# Shaping a minibinder against adenine phosphoribosyltransferase

Let's begin with a tyrosine. It sits on a loop of our target, adenine phosphoribosyltransferase from Chloroflexota, and offers a partner a ring to lean on and a hydroxyl for hydrogen bonding.

Here is the target: MNLKKIIREIDDYPKKGIVFRDISTILSNPEAFSFTLDELGKFVKKINPDYLAPIESRGFIFASPLSQNFKIPQLLIRKKGKLPPPVISIDYDLEYGKDTLELSSSVIPKSKNILIVDDIIATGGTVNASIDLIRKTGNNVLGILCVIDLKLYKKPFSVSLNSIVNY

And here is our starting design, a helical minibinder of 80 residues: GEEEREREARIAAARSLAWVRAFLRDAREVRAAGPAADERRERQRFYLLEQFERSQELTFTPAQQRELDRLFDEIYENLQ

That tyrosine is the target's Tyr96. Every structure and outcome we discuss comes from computer predictions assessed at the interface, and none is measured. The starting design has no reliable placement on the target, and each round edits the best design so far.

## Round 1: Phe23→Tyr

We start in the binder's first helix with Phe23→Tyr, which is predicted to be tolerated, with no real change. The ring gains a hydroxyl, but neither version settles convincingly on the target, so we have no contacts to interpret. We keep the starting design.

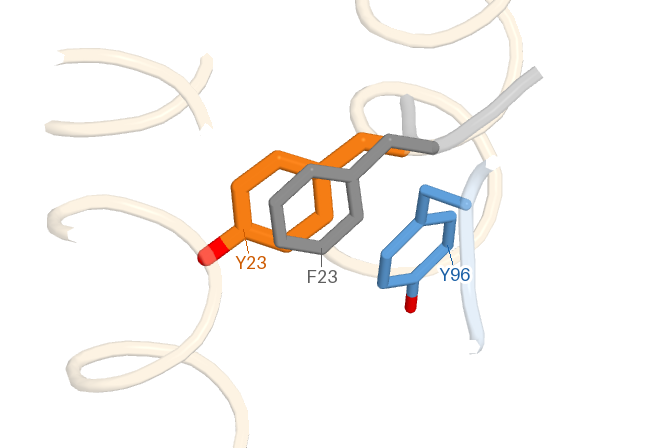
Phe23→Tyr is shown with target Tyr96, with the old side chain gray, the new one orange and the target's residues blue. Here and below, any dashes link polar atoms that lie close in one sampled model; the discussion ignores those that don't recur across predictions.

## Round 2: Leu48→Arg + Tyr76→Phe

Next come Leu48→Arg + Tyr76→Phe, in the second and third helices, and the pair is predicted to be damaging. One puts a charge in place of a hydrophobic side chain, and the other removes a hydroxyl. With the placement still uncertain, contacts cannot tell us which matters. We drop both.

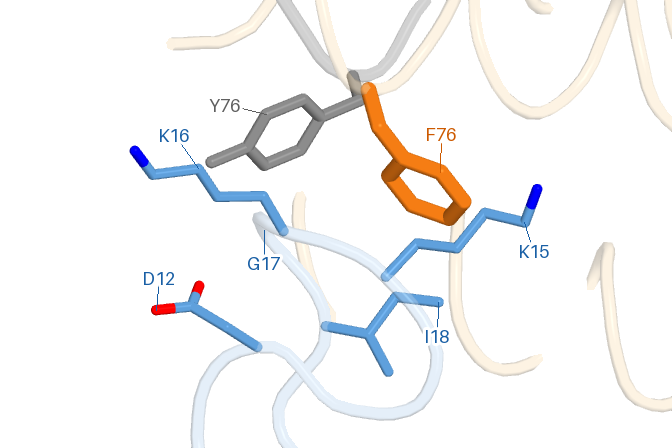
Tyr76→Phe is shown with target Asp12, Lys15, Lys16, Gly17 and Ile18.

## Round 3: Phe23→Met

Back in the first helix, Phe23→Met is predicted to be strongly advantageous. The binder now takes up a well-defined position, with its Met23 resting against the target's Tyr96. Why methionine? Plausibly, its slim, flexible chain adapts to that ring in a way that rigid phenylalanine and tyrosine cannot. This becomes the best design so far.

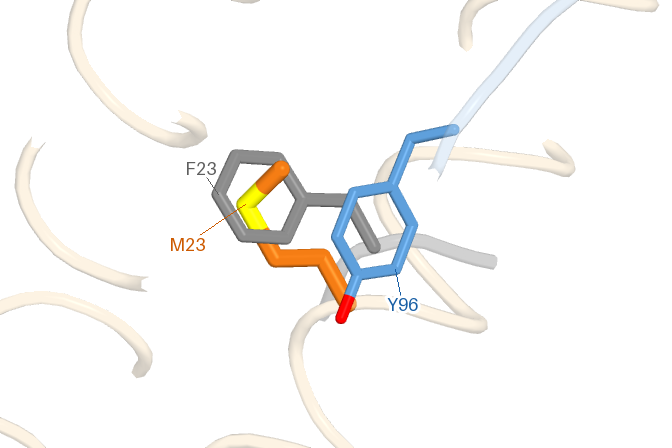
Phe23→Met is shown with target Tyr96.

## Round 4: Tyr47→Ile

In the second helix, Tyr47→Ile is predicted to be damaging. The binder's tyrosine lies against target Glu95, Tyr96 and Thr123. Isoleucine no longer reaches Thr123, and neither does the binder's neighboring Phe46.

The binder's Arg43 gains a salt bridge to target Glu95 and a hydrogen bond to the backbone of Leu152, while nearing the like-charged Lys154. Those new bonds apparently cannot replace the lost packing, and Tyr47 stays.

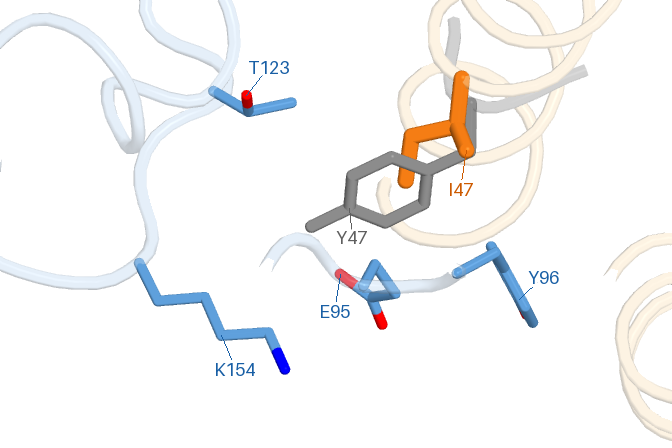
Tyr47→Ile is shown with target Glu95, Tyr96, Thr123 and Lys154.

## Round 5: Tyr47→Val

At the same position, Tyr47→Val is also predicted to be damaging. Valine touches only Tyr96 on the target. The binder's Phe46 again loses Thr123, and its Gln51 loses a hydrogen bond to the Tyr96 backbone, although the Arg43 salt bridge appears here too. We can infer that side chains branching right beside the backbone lack the reach this spot needs. We keep tyrosine.

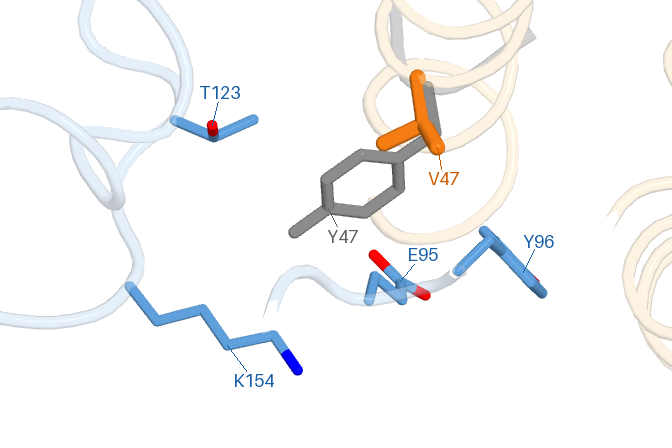
Tyr47→Val is shown with target Glu95, Tyr96, Thr123 and Lys154.

## Round 6: Tyr76→Ala

Over in the third helix, Tyr76→Ala is predicted to be advantageous. The tyrosine presses against target Lys16 and Gly17 and hydrogen-bonds to their backbone. Alanine touches Lys15 instead, while the binder's Gln80 comes to rest on Lys16 and its Phe52 loses Lys15.

Notice that we give up hydrogen bonds and still gain. Perhaps a small, helix-favoring residue lets this end of the binder sit more comfortably against the loop. We carry Ala76 forward.

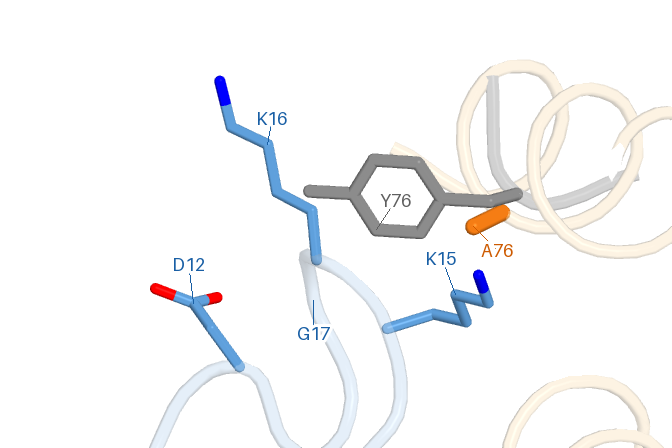
Tyr76→Ala is shown with target Asp12, Lys15, Lys16 and Gly17.

## Round 7: Asp38→Asn + Gln44→Leu

Together, Asp38→Asn + Gln44→Leu in the second helix are predicted to be tolerated, leaving things about level. Position 38 has no lasting contact with the target either way. At position 44, leucine still leans on target Tyr96 but cannot make glutamine's hydrogen bond to it. That bond seems dispensable in this pairing. Neither edit is kept.

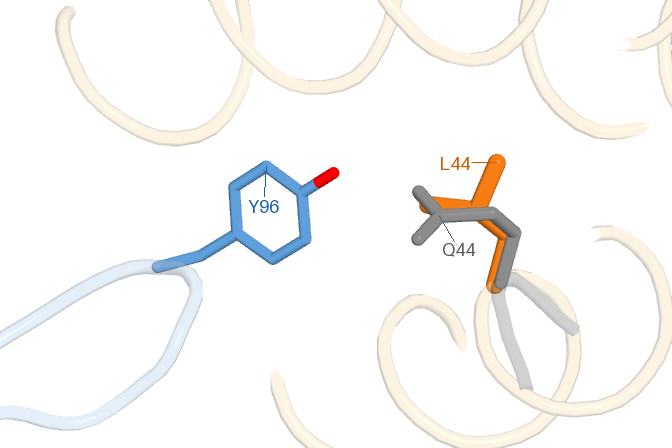
Gln44→Leu is shown with target Tyr96.

## Round 8: Arg45→Phe

One step along the helix, Arg45→Phe is predicted to be severely damaging. Arginine only grazes target Gly17 and Ile18, yet with phenylalanine the whole binder loses its defined placement. Such light contact hardly explains so large an effect, though a broad, stiff ring may fit poorly beside this loop. We discard the edit.

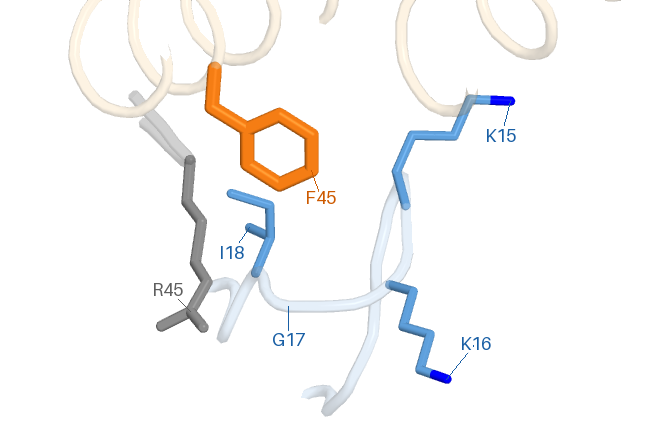
Arg45→Phe is shown with target Lys15, Lys16, Gly17 and Ile18.

## Round 9: Glu42→Ala + Arg45→Leu

Now take Glu42→Ala + Arg45→Leu, a second-helix pair that is predicted to be severely damaging. Beforehand, the binder's Glu42 lies against target Leu152 and its Arg45 brushes Gly17 and Ile18. Afterward, no dependable arrangement emerges. Shortening position 42 may remove useful support, but this round alone cannot separate the edits. Both are set aside.

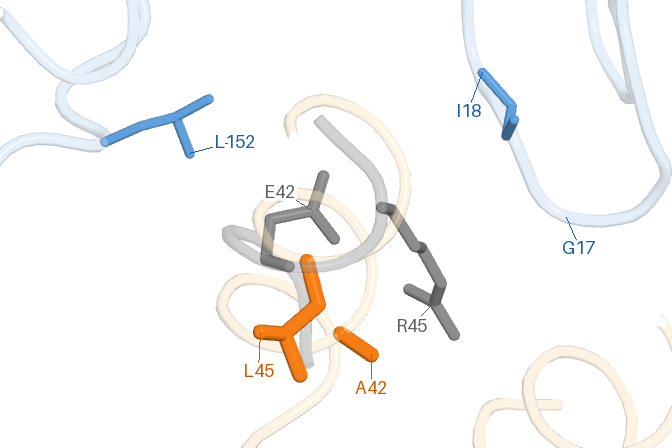
Glu42→Ala + Arg45→Leu are shown with target Gly17, Ile18 and Leu152.

## Round 10: Arg45→Tyr + Glu53→Met

On the same helix, Arg45→Tyr + Glu53→Met is likewise predicted to be severely damaging. The original residues only skim the target, Arg45 at Gly17 and Ile18, and Glu53 at Phe20. The variant cannot be placed with confidence. That fits the idea that a ring is unwelcome at position 45, although the methionine could also be responsible. The best design so far stands.

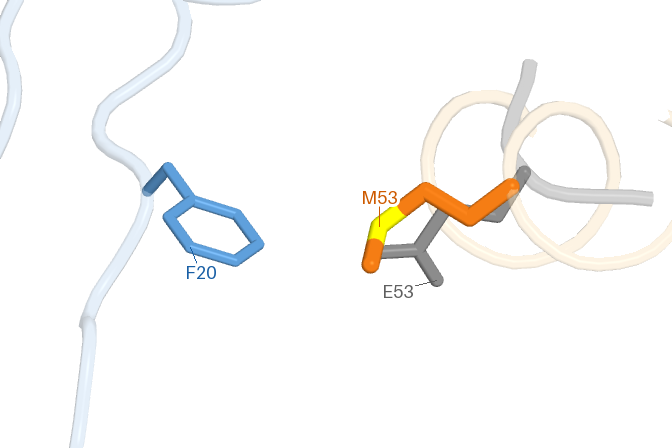
Glu53→Met is shown with target Phe20, with the variant laid onto the earlier design's pose.

## Round 11: Glu57→Gln

Farther along the second helix, Glu57→Gln is predicted to be tolerated, making little difference. Neither residue holds a consistent contact with the target, which probably explains why removing the charge matters so little. We stay with glutamate.

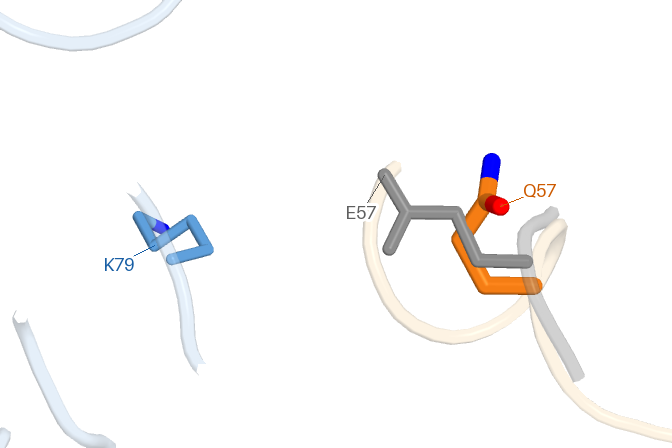
Glu57→Gln is shown with target Lys79.

## Round 12: Tyr47→Leu

We return to position 47 with Tyr47→Leu, which is predicted to be tolerated, roughly matching tyrosine. Leucine preserves the packing against target Glu95, Tyr96 and Thr123. The binder's Arg43 also touches Thr123 and forms a salt bridge with Glu95.

Remember that isoleucine and valine bring that salt bridge too, but miss Thr123. So reaching Thr123 looks more important than being aromatic. With no clear gain, Tyr47 remains.

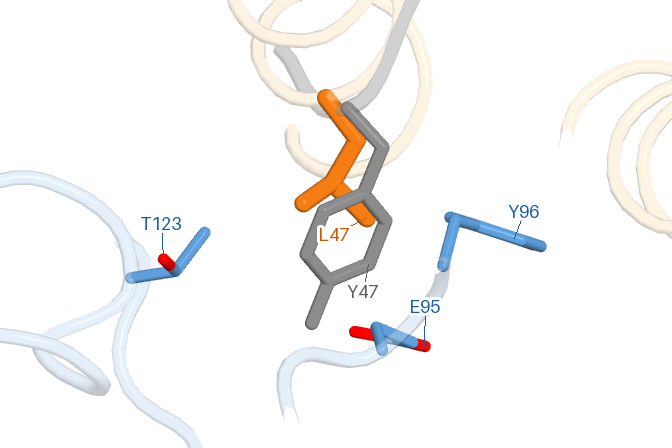
Tyr47→Leu is shown with target Glu95, Tyr96 and Thr123.

## Round 13: Trp19→Tyr

In the first helix, Trp19→Tyr is predicted to be tolerated, an essentially even trade. Both side chains cover target Tyr96 and Gly97, and the binder's Phe52 regains its contact with Lys15. The smaller aromatic seems sufficient for this patch, but we continue with tryptophan.

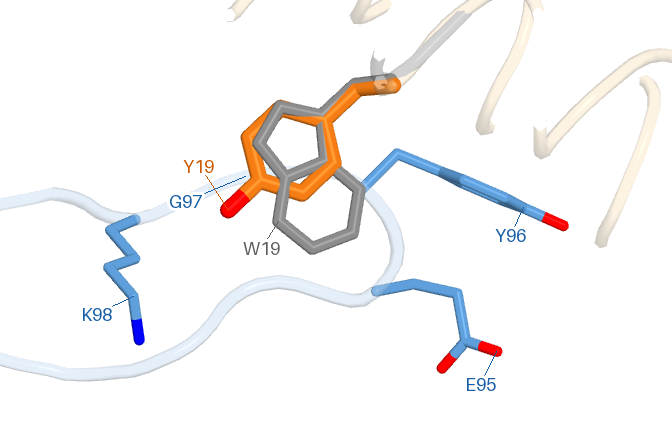
Trp19→Tyr is shown with target Glu95, Tyr96, Gly97 and Lys98.

## Round 14: Arg45→Leu + Gln51→Ile

Now take Arg45→Leu + Gln51→Ile, a second-helix pair that is predicted to be advantageous. Leucine nestles against target Gly17 and Ile18, which arginine only brushes. Isoleucine gives up glutamine's hydrogen bond to the target's Tyr96 backbone and scarcely meets that residue.

Elsewhere, the binder's Leu48 gains contact with target Lys15, and its Glu50 hydrogen-bonds to Thr123. Its Arg43 trades packing on Leu152 for a hydrogen bond to that residue's backbone, and its charge no longer sits close to that of Lys154.

Better hydrophobic packing along the loop is a reasonable explanation, but we cannot credit either edit alone. The same leucine belongs to the damaging pair in round 9, so its company matters. We carry both edits forward.

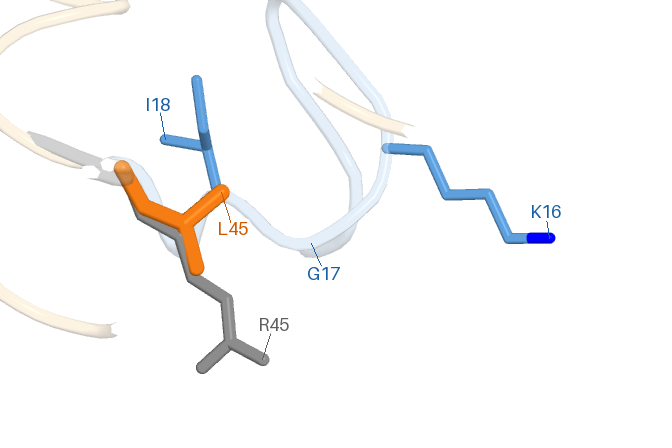
Arg45→Leu is shown with target Lys16, Gly17 and Ile18.

## Round 15: Phe46→Leu + Phe72→Trp

Across the second and third helices, Phe46→Leu + Phe72→Trp is predicted to be severely damaging. The binder's Phe46 sits in a hydrophobic patch of target Ala122, Leu150 and Leu152, while its Phe72 lies along Lys15. After the edits, the binder has no reliable placement. Leucine may underfill the patch, tryptophan may crowd the lysine, or both. We keep the phenylalanines.

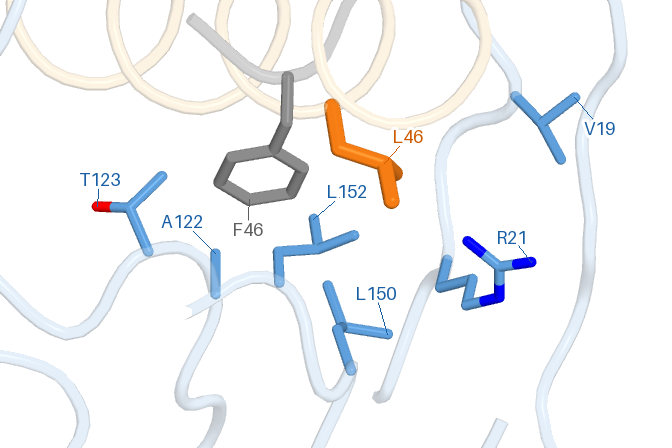
Phe46→Leu is shown with target Val19, Arg21, Ala122, Thr123, Leu150 and Leu152.

## What this target wants

The overall best design carries Phe23→Met + Arg45→Leu + Gln51→Ile + Tyr76→Ala. Relative to the start, this set is predicted to be strongly advantageous, and its interface is modelled with confidence.

Here is its sequence: GEEEREREARIAAARSLAWVRAMLRDAREVRAAGPAADERRERQLFYLLEIFERSQELTFTPAQQRELDRLFDEIAENLQ

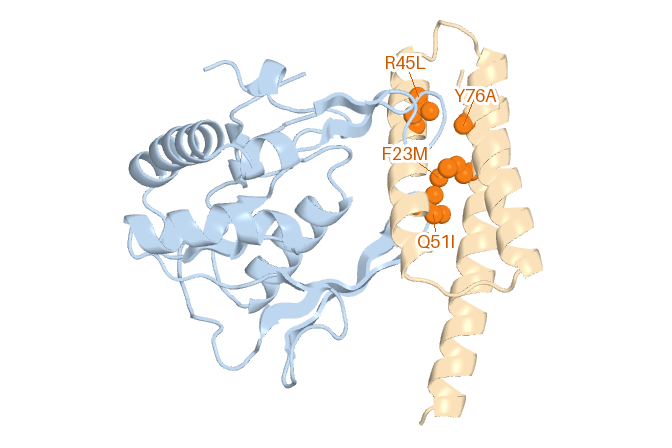
The whole final complex is shown with the target pale blue, the binder pale orange and the side chains that differ from the start as orange spheres.

So what do the predictions favor? First, surround the target's Tyr96. The binder does this with a flexible methionine at 23, an aromatic at 19, hydrogen bonds from Asp26, Gln44 and Arg54, and a tyrosine or leucine at 47 that also reaches target Thr123.

Second, cover the hydrophobic surfaces with the second helix. The binder's Phe46 meets target Ala122, Leu150 and Leu152, with Glu42 and Arg43 alongside. Its Leu45, Leu48, Leu49 and Phe52 line the target's stretch from Pro14 to Phe20, with Leu45 favored in the company of Ile51.

Third, accommodate the target's Lys15 and Lys16. The binder's Asp73 and Glu77 supply their respective salt bridges, with Phe72 and a small residue at 76 packed against them.

The predictions disfavor aromatic rings at binder positions 23 and 45, and isoleucine or valine at 47. They also suggest caution in shrinking Glu42 or Phe46, or enlarging Phe72, though that evidence comes only from paired edits.